A binder for this site on the DUF3127 domain-containing protein has to handle exposed nonpolar side chains lying close to acidic ones. The strands mix isoleucine, valine and tyrosine with glutamates, and the C-terminal tail runs from aspartates into a hydrophobic tip. Covering nonpolar surface generally helps binding, but shielding a carboxylate from water is costly unless it receives a polar partner.

Target sequence: MSFEITGKLIVKYNTVQRSETFKTREFVIEKSDDINGRVINNYIKFQSVQDRTGIVDRFNEGENVKVYFNIKGTRWEKEGKVNYITNLDAWRMESVMAAPAPGADPMPNYNTPQTPAPGNDGGDDLPF

Starting antibody Fv: VH: QVQLQESGPGLVKPSETLSLTCTVSGFPVSKNFWHWVRQAPGKGLEWLGVIDNNGRTKYNTPFTSRLTISVDTSKNQFSLKLSSVTAADTAVYYCARSFLRYFDHWGQGTLVTVSS VL: EIVLTQSPDFQSVTPKEKVTITCRASQSVDPLLHWYQQKPDQSPKLLIKHINLLESGIPSRFSGSGSGTDFTLTINSLEAEDAATYYCQQSPGHPRTFGQGTKLEIK

The two are predicted to dock like this:
């Protein structure tokens, strides 16, 4: 079953040649969610392999994109210890236009107190 | 090329307001994100706050009651006001631009001394 | 607040030696960890962004590595002009914070 996610492409890493016949590329999506008036950011690393290492090339860092991916898991055992690694294997990307800003009902400035955001807001709500 | 330059008084009396302006050339201040960072003599770097392209601000917690960052798009400038200063506010003040969460351009810095 | 602890605080180094500076974060900052160089009486200058991506115009003797909470700046074959203070900086956290700095001097 294929999955999809929308977010901001924040990092494109270089293609890594793992062997003569195998290459990978990583990139990171910033996923921002508004939870109870607080923005929570997640930084989600995707991997593309082989022919798909180029899918990220068409997009600039800072763009909003949709990523299509499979969830892949690897089990390996070393010296009696078992490890499980989850990879998000990206195979397709598309441009996404950012949602329009809410109407002209803006917060006049961030320094006006909002619903409690103690000290550090607990999440990264800044677009920078 | 993008350039940032700080300007303002180098000497401020205790309890008064420190006021600085950063003039931006080669890029519109109405885009990207604009920061103030300071460095006390012989000390490390301290982030003060940011203003975004919509005029929204966020400040480092100790400064929320004293700090105001504002933007003037007609002059392509952004500004810092820090009220009720003490000797602890003596520092070199830098303006900076961020892109994708790193500071890619910095002003040359301006020393502000708080002294009677 | 995310605390960045650099090591060492100070290092005196002979030209052409390899230099390693570490930055340890109090919680994960991956991939939003950046390195700056500040020469005496100058503003900071971006060297490396997002752990290991070299900024344009920066010599290839500079490299970055690490993940999670542990990061490293490496200078292969130090040049005299590399005498400076180096800072790591994190940006997923509020407030943004810098390491305390690592001062390199030339012997």

All structures here are modeled, and every statement about binding is a prediction drawn from them, not a measurement. Numbering is sequential along each chain, and antibody residues are marked heavy or light. Each design is built on and compared with the baseline, the best sequence so far.

## Design 1: heavy F33N

With heavy F33N in CDR-H1, predicted binding is essentially unchanged. Heavy Phe33 rests against target Pro127 and Phe128, whereas the asparagine meets target Asp105 in a shifted pose. Light His50 also gains a backbone hydrogen bond to target Tyr13, so the new contacts may offset the lost aromatic packing. The baseline stays.

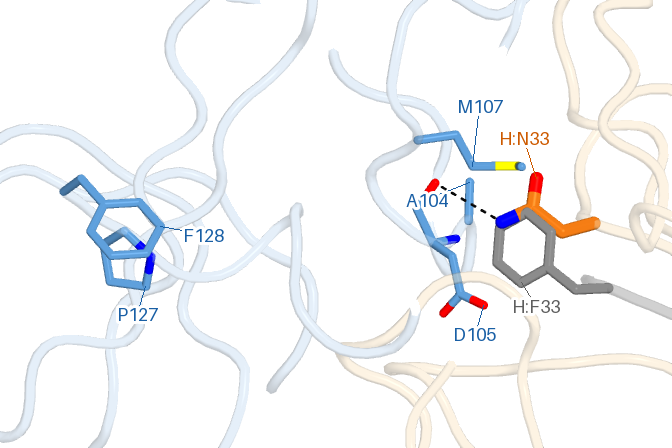
Heavy F33N is shown with the old side chain in gray, the new one in orange, and target residues including Asp105, Pro127 and Phe128 in blue. These views use one predicted model apiece and draw its polar contacts as dashes; the text follows the consensus of the predictions, so the two can differ.

## Design 2: heavy R56K/L100K, light I51L

Combining heavy R56K/L100K with light I51L greatly reduces predicted binding. In the baseline, heavy Arg56 has no persistent partner, light Ile51 grazes target Tyr13, and heavy Leu100 in CDR-H3 lies against target Glu61. Lysine might seem a match for that glutamate, but the variant cannot be placed reliably, and the three effects cannot be separated. None of the mutations is kept.

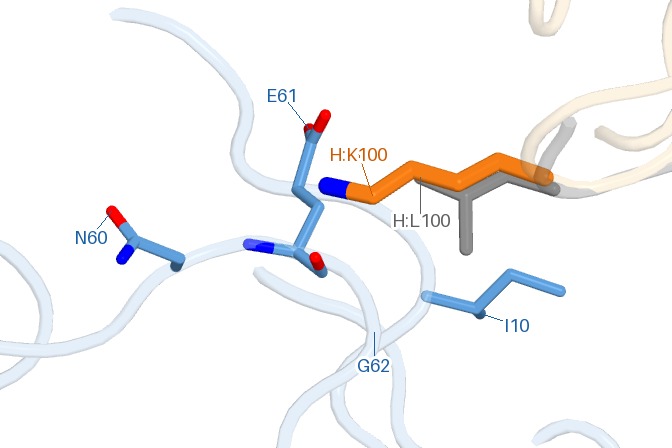
Heavy L100K is overlaid on the baseline pose near target Ile10, Glu61 and Gly62.

## Design 3: heavy R101Y

Heavy R101Y in CDR-H3 is predicted to stabilize the complex. The arginine forms salt bridges with target Glu30 and Asp124, and hydrogen bonds to target Tyr43 and the tail backbone. In a shifted pose, tyrosine hydrogen bonds to target Glu30 and packs against it and target Leu126, Pro127 and Phe128. Light His50 gains its backbone bond to target Tyr13, while heavy Lys58 leaves target Leu126.

The ring may offer broader packing while still satisfying the carboxylate, without the cost of burying a charge of its own. This design becomes the baseline.

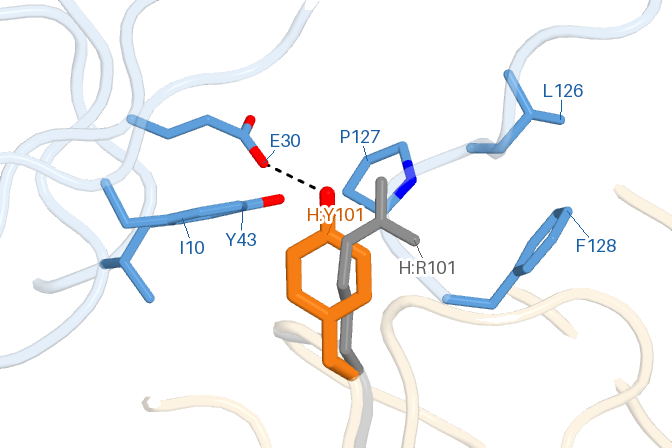
Heavy R101Y appears near target Glu30, Tyr43 and Phe128, with the old binder overlaid on the new pose.

## Design 4: heavy S98M

Heavy S98M in CDR-H3 leaves predicted binding about the same. The serine touches target Phe128, while methionine reaches target Asp105 as the pose moves. Packing is lost between heavy Leu100 and target Gly62, heavy Tyr101 and target Pro127, and light Arg96 and target Phe128. The longer side chain seems only to trade contacts, and serine stays.

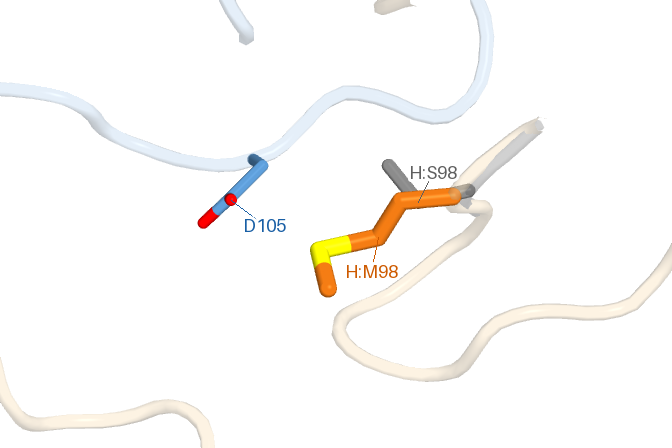
Heavy S98M is shown beside target Asp105, with the old binder overlaid on the new pose.

## Design 5: heavy Y101V

With heavy Y101V, predicted binding is sharply reduced. No dependable pose emerges. Valine is short and has no hydroxyl, so it probably can neither bond to target Glu30 nor replace the ring's packing against the tail. Tyrosine is retained.

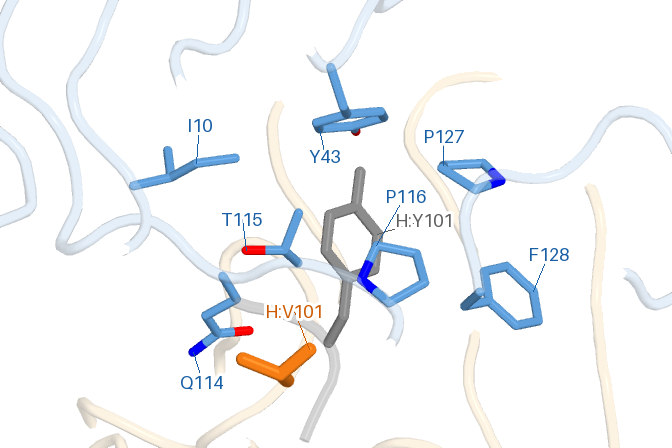
Heavy Y101V is shown with target Ile10, Tyr43, Pro127 and Phe128.

## Design 6: heavy N54V

For heavy N54V in CDR-H2, predicted binding is effectively unchanged. The asparagine only brushes target Gln114, and valine finds no lasting partner, as suits a peripheral position. The pose adjusts to bring heavy Leu100 against target Ile10, without clear benefit. The mutation is not carried forward.

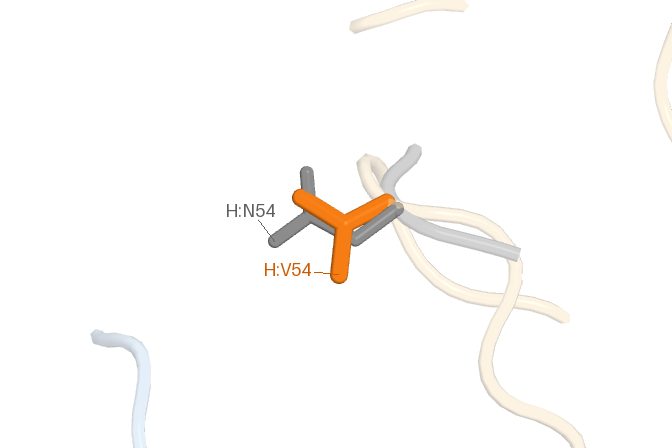
Heavy N54V is shown with the old binder overlaid on the new pose and no target residue close enough to draw.

## Design 7: heavy V50F/L100E

Heavy V50F/L100E is predicted to destabilize the complex severely. In the baseline, heavy Val50 in CDR-H2 contacts target Phe128, and heavy Leu100 covers target Glu61 and Gly62. Phenylalanine could crowd the tail, or the new glutamate could repel target Glu61, but without a trustworthy pose both remain guesses. The pair is dropped.

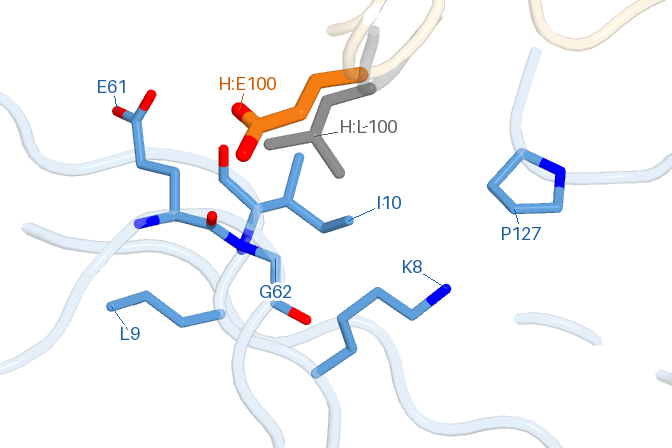
Heavy L100E is overlaid on the baseline pose near target Ile10, Glu61 and Gly62.

## Design 8: heavy S98Y, light L32Y

Pairing heavy S98Y with light L32Y strongly reduces predicted binding. Heavy Ser98 already touches target Phe128, and light Leu32 in CDR-L1 sits against target Tyr43. Large rings may not fit these occupied spaces, although the variant's placement is uncertain and neither mutation is tested alone. The baseline holds.

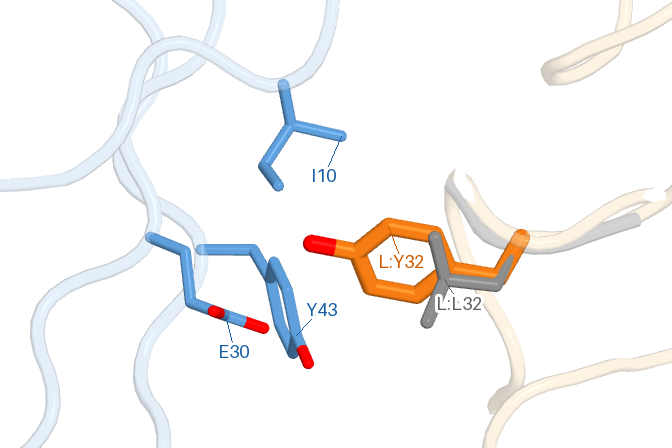
Light L32Y is overlaid on the baseline pose with target Ile10, Glu30 and Tyr43.

## Design 9: heavy F33D/N54D/K58F

With heavy F33D/N54D/K58F, predicted binding is reduced. The antibody adopts a different pose. Heavy Phe33 covers target Leu126, Pro127 and Phe128, whereas heavy Asp33 touches target Ala104 and bonds to the backbone of target Asp105, bringing like charges close together. Heavy position 58 exchanges target Phe128 for target Pro108, and heavy Asp54 has no stable partner. Repulsion and lost packing may both contribute, and none of the three is kept.

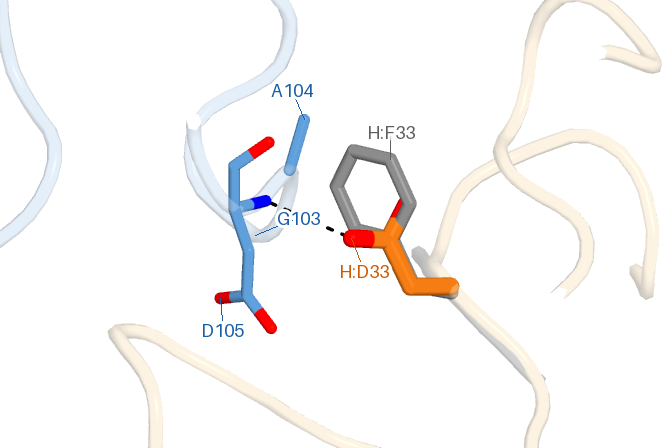
Heavy F33D appears near target Gly103, Ala104 and Asp105, with the old binder overlaid on the new pose.

## Design 10: heavy N32T/Y101I

Heavy N32T/Y101I brings a large reduction in predicted binding. The model settles on no reliable arrangement. Heavy Asn32 in CDR-H1 makes no regular contact, so the likelier cause is losing the ring of heavy Tyr101 and its bond to target Glu30. That fits the valine result, though isoleucine is not isolated here. The baseline stays.

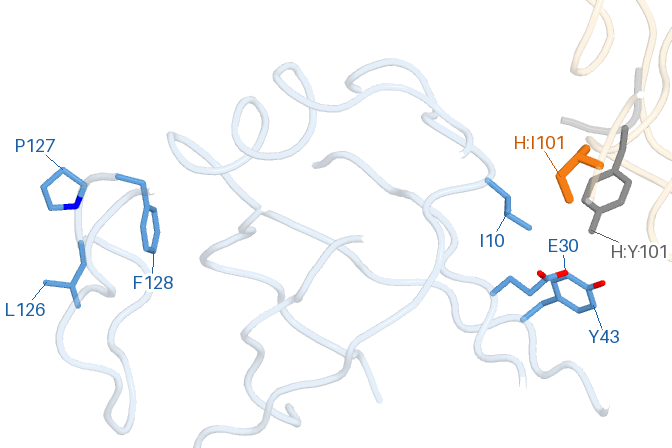
Heavy Y101I is shown with target Glu30, Tyr43, Leu126 and Phe128.

## Design 11: heavy N53K, light P92M

Together, heavy N53K and light P92M improve predicted binding. Heavy position 53 in CDR-H2 only skims target Gln114 before and after. In CDR-L3, light Pro92 has no consistent contact, but methionine reaches target Tyr43. As the pose shifts, heavy Tyr101 trades target Pro127 for target Asp125, and light Arg96 loses its packing against target Phe128.

A flexible nonpolar side chain against an aromatic ring plausibly explains the gain, but the credit belongs to the pair. Both enter the baseline.

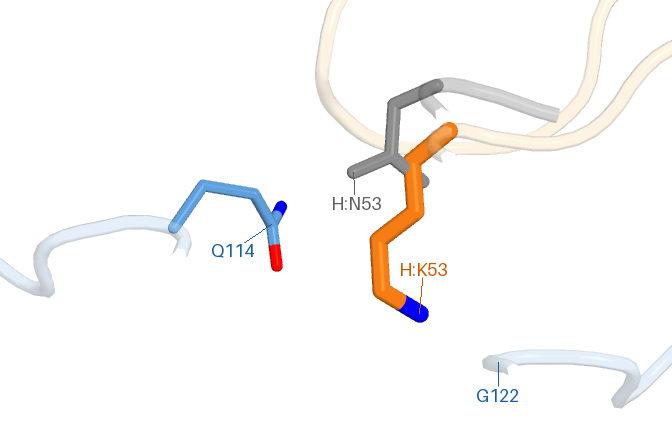
Heavy N53K appears near target Gln114 and Gly122, with the old binder overlaid on the new pose.

## Design 12: heavy G26A/N32S, light N52R

Heavy G26A/N32S with light N52R is predicted to stabilize the complex. Neither heavy position engages the target steadily, before or after. In CDR-L2, light Asn52 leans on target Tyr13, and arginine keeps that contact while adding a salt bridge to target Glu26 in a shifted pose. Its length and charge appear suited to a ring with an acid nearby, though this design alone cannot apportion the gain. All three are carried forward.

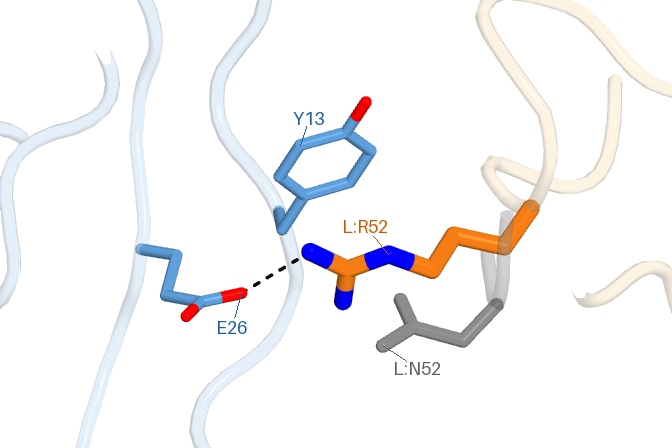
Light N52R is shown with target Tyr13 and Glu26.

## Design 13: light L53F/H94M

For light L53F/H94M, predicted binding is greatly reduced. In the baseline, light Leu53 in CDR-L2 fits against target Val11, and light His94 in CDR-L3 just reaches target Asp125. A rigid ring may disrupt the aliphatic fit, but no credible pose is available to check this, and the methionine could also matter. Both are set aside.

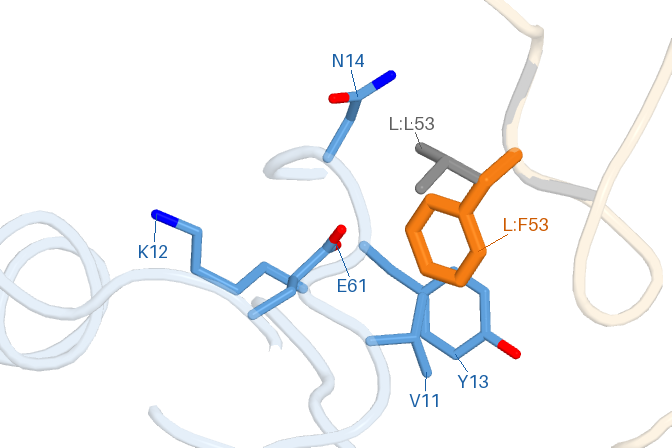
Light L53F is overlaid on the baseline pose near target Val11, Lys12 and Tyr13.

## Design 14: heavy Y101E

Heavy Y101E is predicted to destabilize the complex strongly. The tyrosine now hydrogen bonds to both target Glu30 and Tyr43. Glutamate removes the ring and would put one carboxylate near another, which may explain why the variant has no well-defined pose. Tyrosine stays.

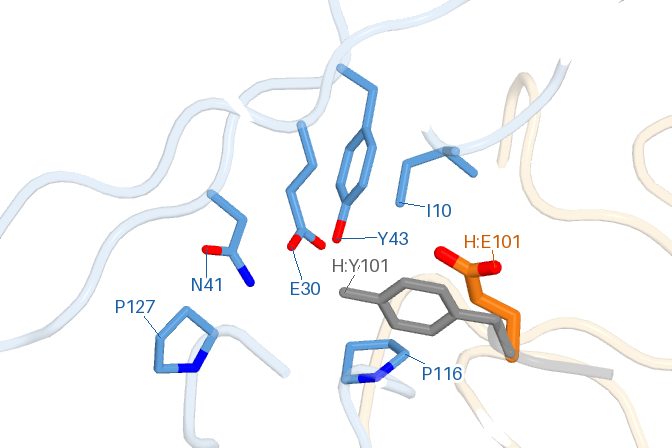
Heavy Y101E is overlaid on the baseline pose with target Glu30, Asn41 and Tyr43.

## Design 15: light R52N

Light R52N reduces predicted binding. The pose shifts, and asparagine still contacts target Tyr13, but the salt bridge to target Glu26 disappears. Because heavy Ala26 and Ser32 remain, this reversal isolates a contribution from the arginine, probably through its charge pairing. Light Arg52 is retained.

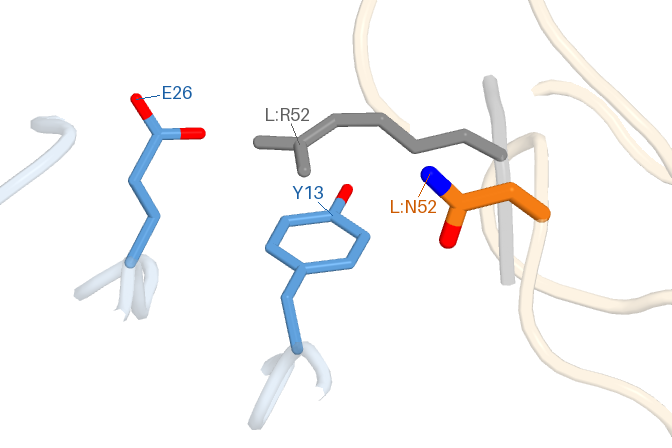
Light R52N is shown with target Tyr13 and Glu26.

## Design 16: heavy K58N, light H50M/H94L

With heavy K58N and light H50M/H94L, predicted binding is severely reduced. In this baseline, heavy Lys58 has no sustained contact and light His94 grazes target Asp125. Light His50 in CDR-L2 is more involved, covering target Ile10 and Val11 and making a backbone hydrogen bond to target Tyr13. Its replacement is the leading suspect, but the variant cannot be positioned with confidence and the effects are entangled. The baseline holds.

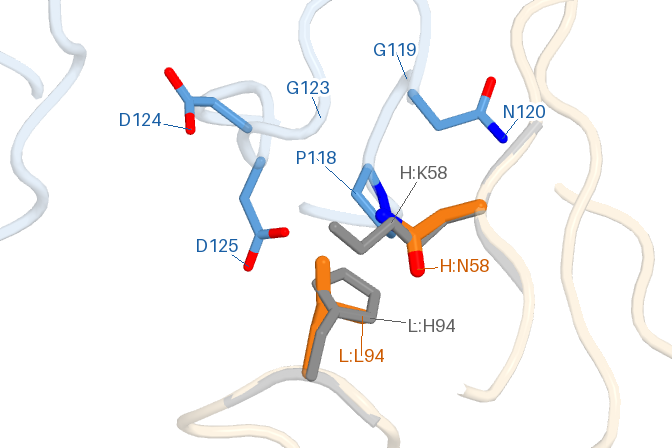
Light H94L and heavy K58N are overlaid on the baseline pose near target Pro118, Gly119, Asp124 and Asp125.

## Design 17: heavy L100H

Heavy L100H sharply reduces predicted binding. Leucine spans target Ile10, Glu61 and Gly62, while histidine keeps only the glutamate contact. In the shifted pose, light Pro31 gains target Val28, but light His50 loses target Ile10 and light Leu53 loses target Val11. The polar ring seems to fit poorly and to unsettle the neighboring light-chain packing. Leucine stays.

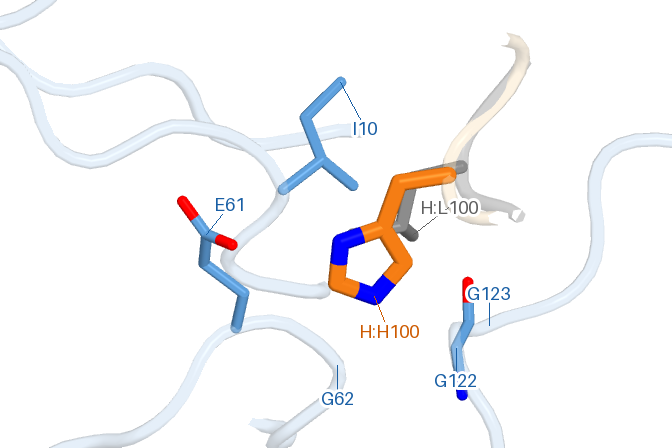
Heavy L100H appears near target Ile10, Glu61 and Gly62, with the old binder overlaid on the new pose.

## What the predictions favor

Design 12 is the best overall, with predicted binding greatly improved over the start. It carries heavy G26A/N32S/N53K/R101Y and light N52R/P92M, and its interface is modeled with confidence.

Final sequence: VH: QVQLQESGPGLVKPSETLSLTCTVSAFPVSKSFWHWVRQAPGKGLEWLGVIDKNGRTKYNTPFTSRLTISVDTSKNQFSLKLSSVTAADTAVYYCARSFLYYFDHWGQGTLVTVSS VL: EIVLTQSPDFQSVTPKEKVTITCRASQSVDPLLHWYQQKPDQSPKLLIKHIRLLESGIPSRFSGSGSGTDFTLTINSLEAEDAATYYCQQSMGHPRTFGQGTKLEIK

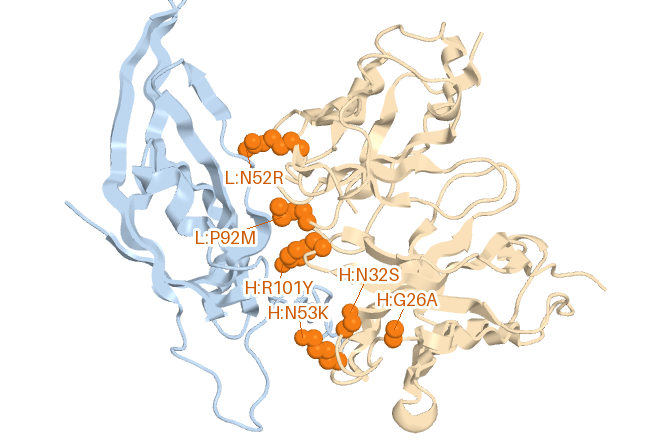
The whole final complex shows the target in pale blue and the binder in pale orange, with side chains that differ from the start as orange spheres.

The predictions favor an interface carried by CDR-H3 and the light-chain loops, centered on the target's strands and adjoining loops. Contacts with the tail vary from pose to pose.

Heavy position 101 appears to need a side chain that can reach target Glu30 and donate a hydrogen bond, with tyrosine preferred to arginine. At light position 52, arginine is favored over asparagine, lying along target Tyr13 and pairing with target Glu26. Heavy position 100 does best with nonpolar leucine over target Ile10, Glu61 and Gly62. Light His50 and Leu53 cover target Val11, while light Pro31, Leu32 and Met92 surround target Tyr43 with nonpolar surface, although none of these five is tested alone.

The predictions argue against valine or glutamate at heavy position 101 and histidine at heavy position 100. Less directly, the combined mutations caution against charges at heavy position 100 and bulky aromatics where valine or leucine already fits.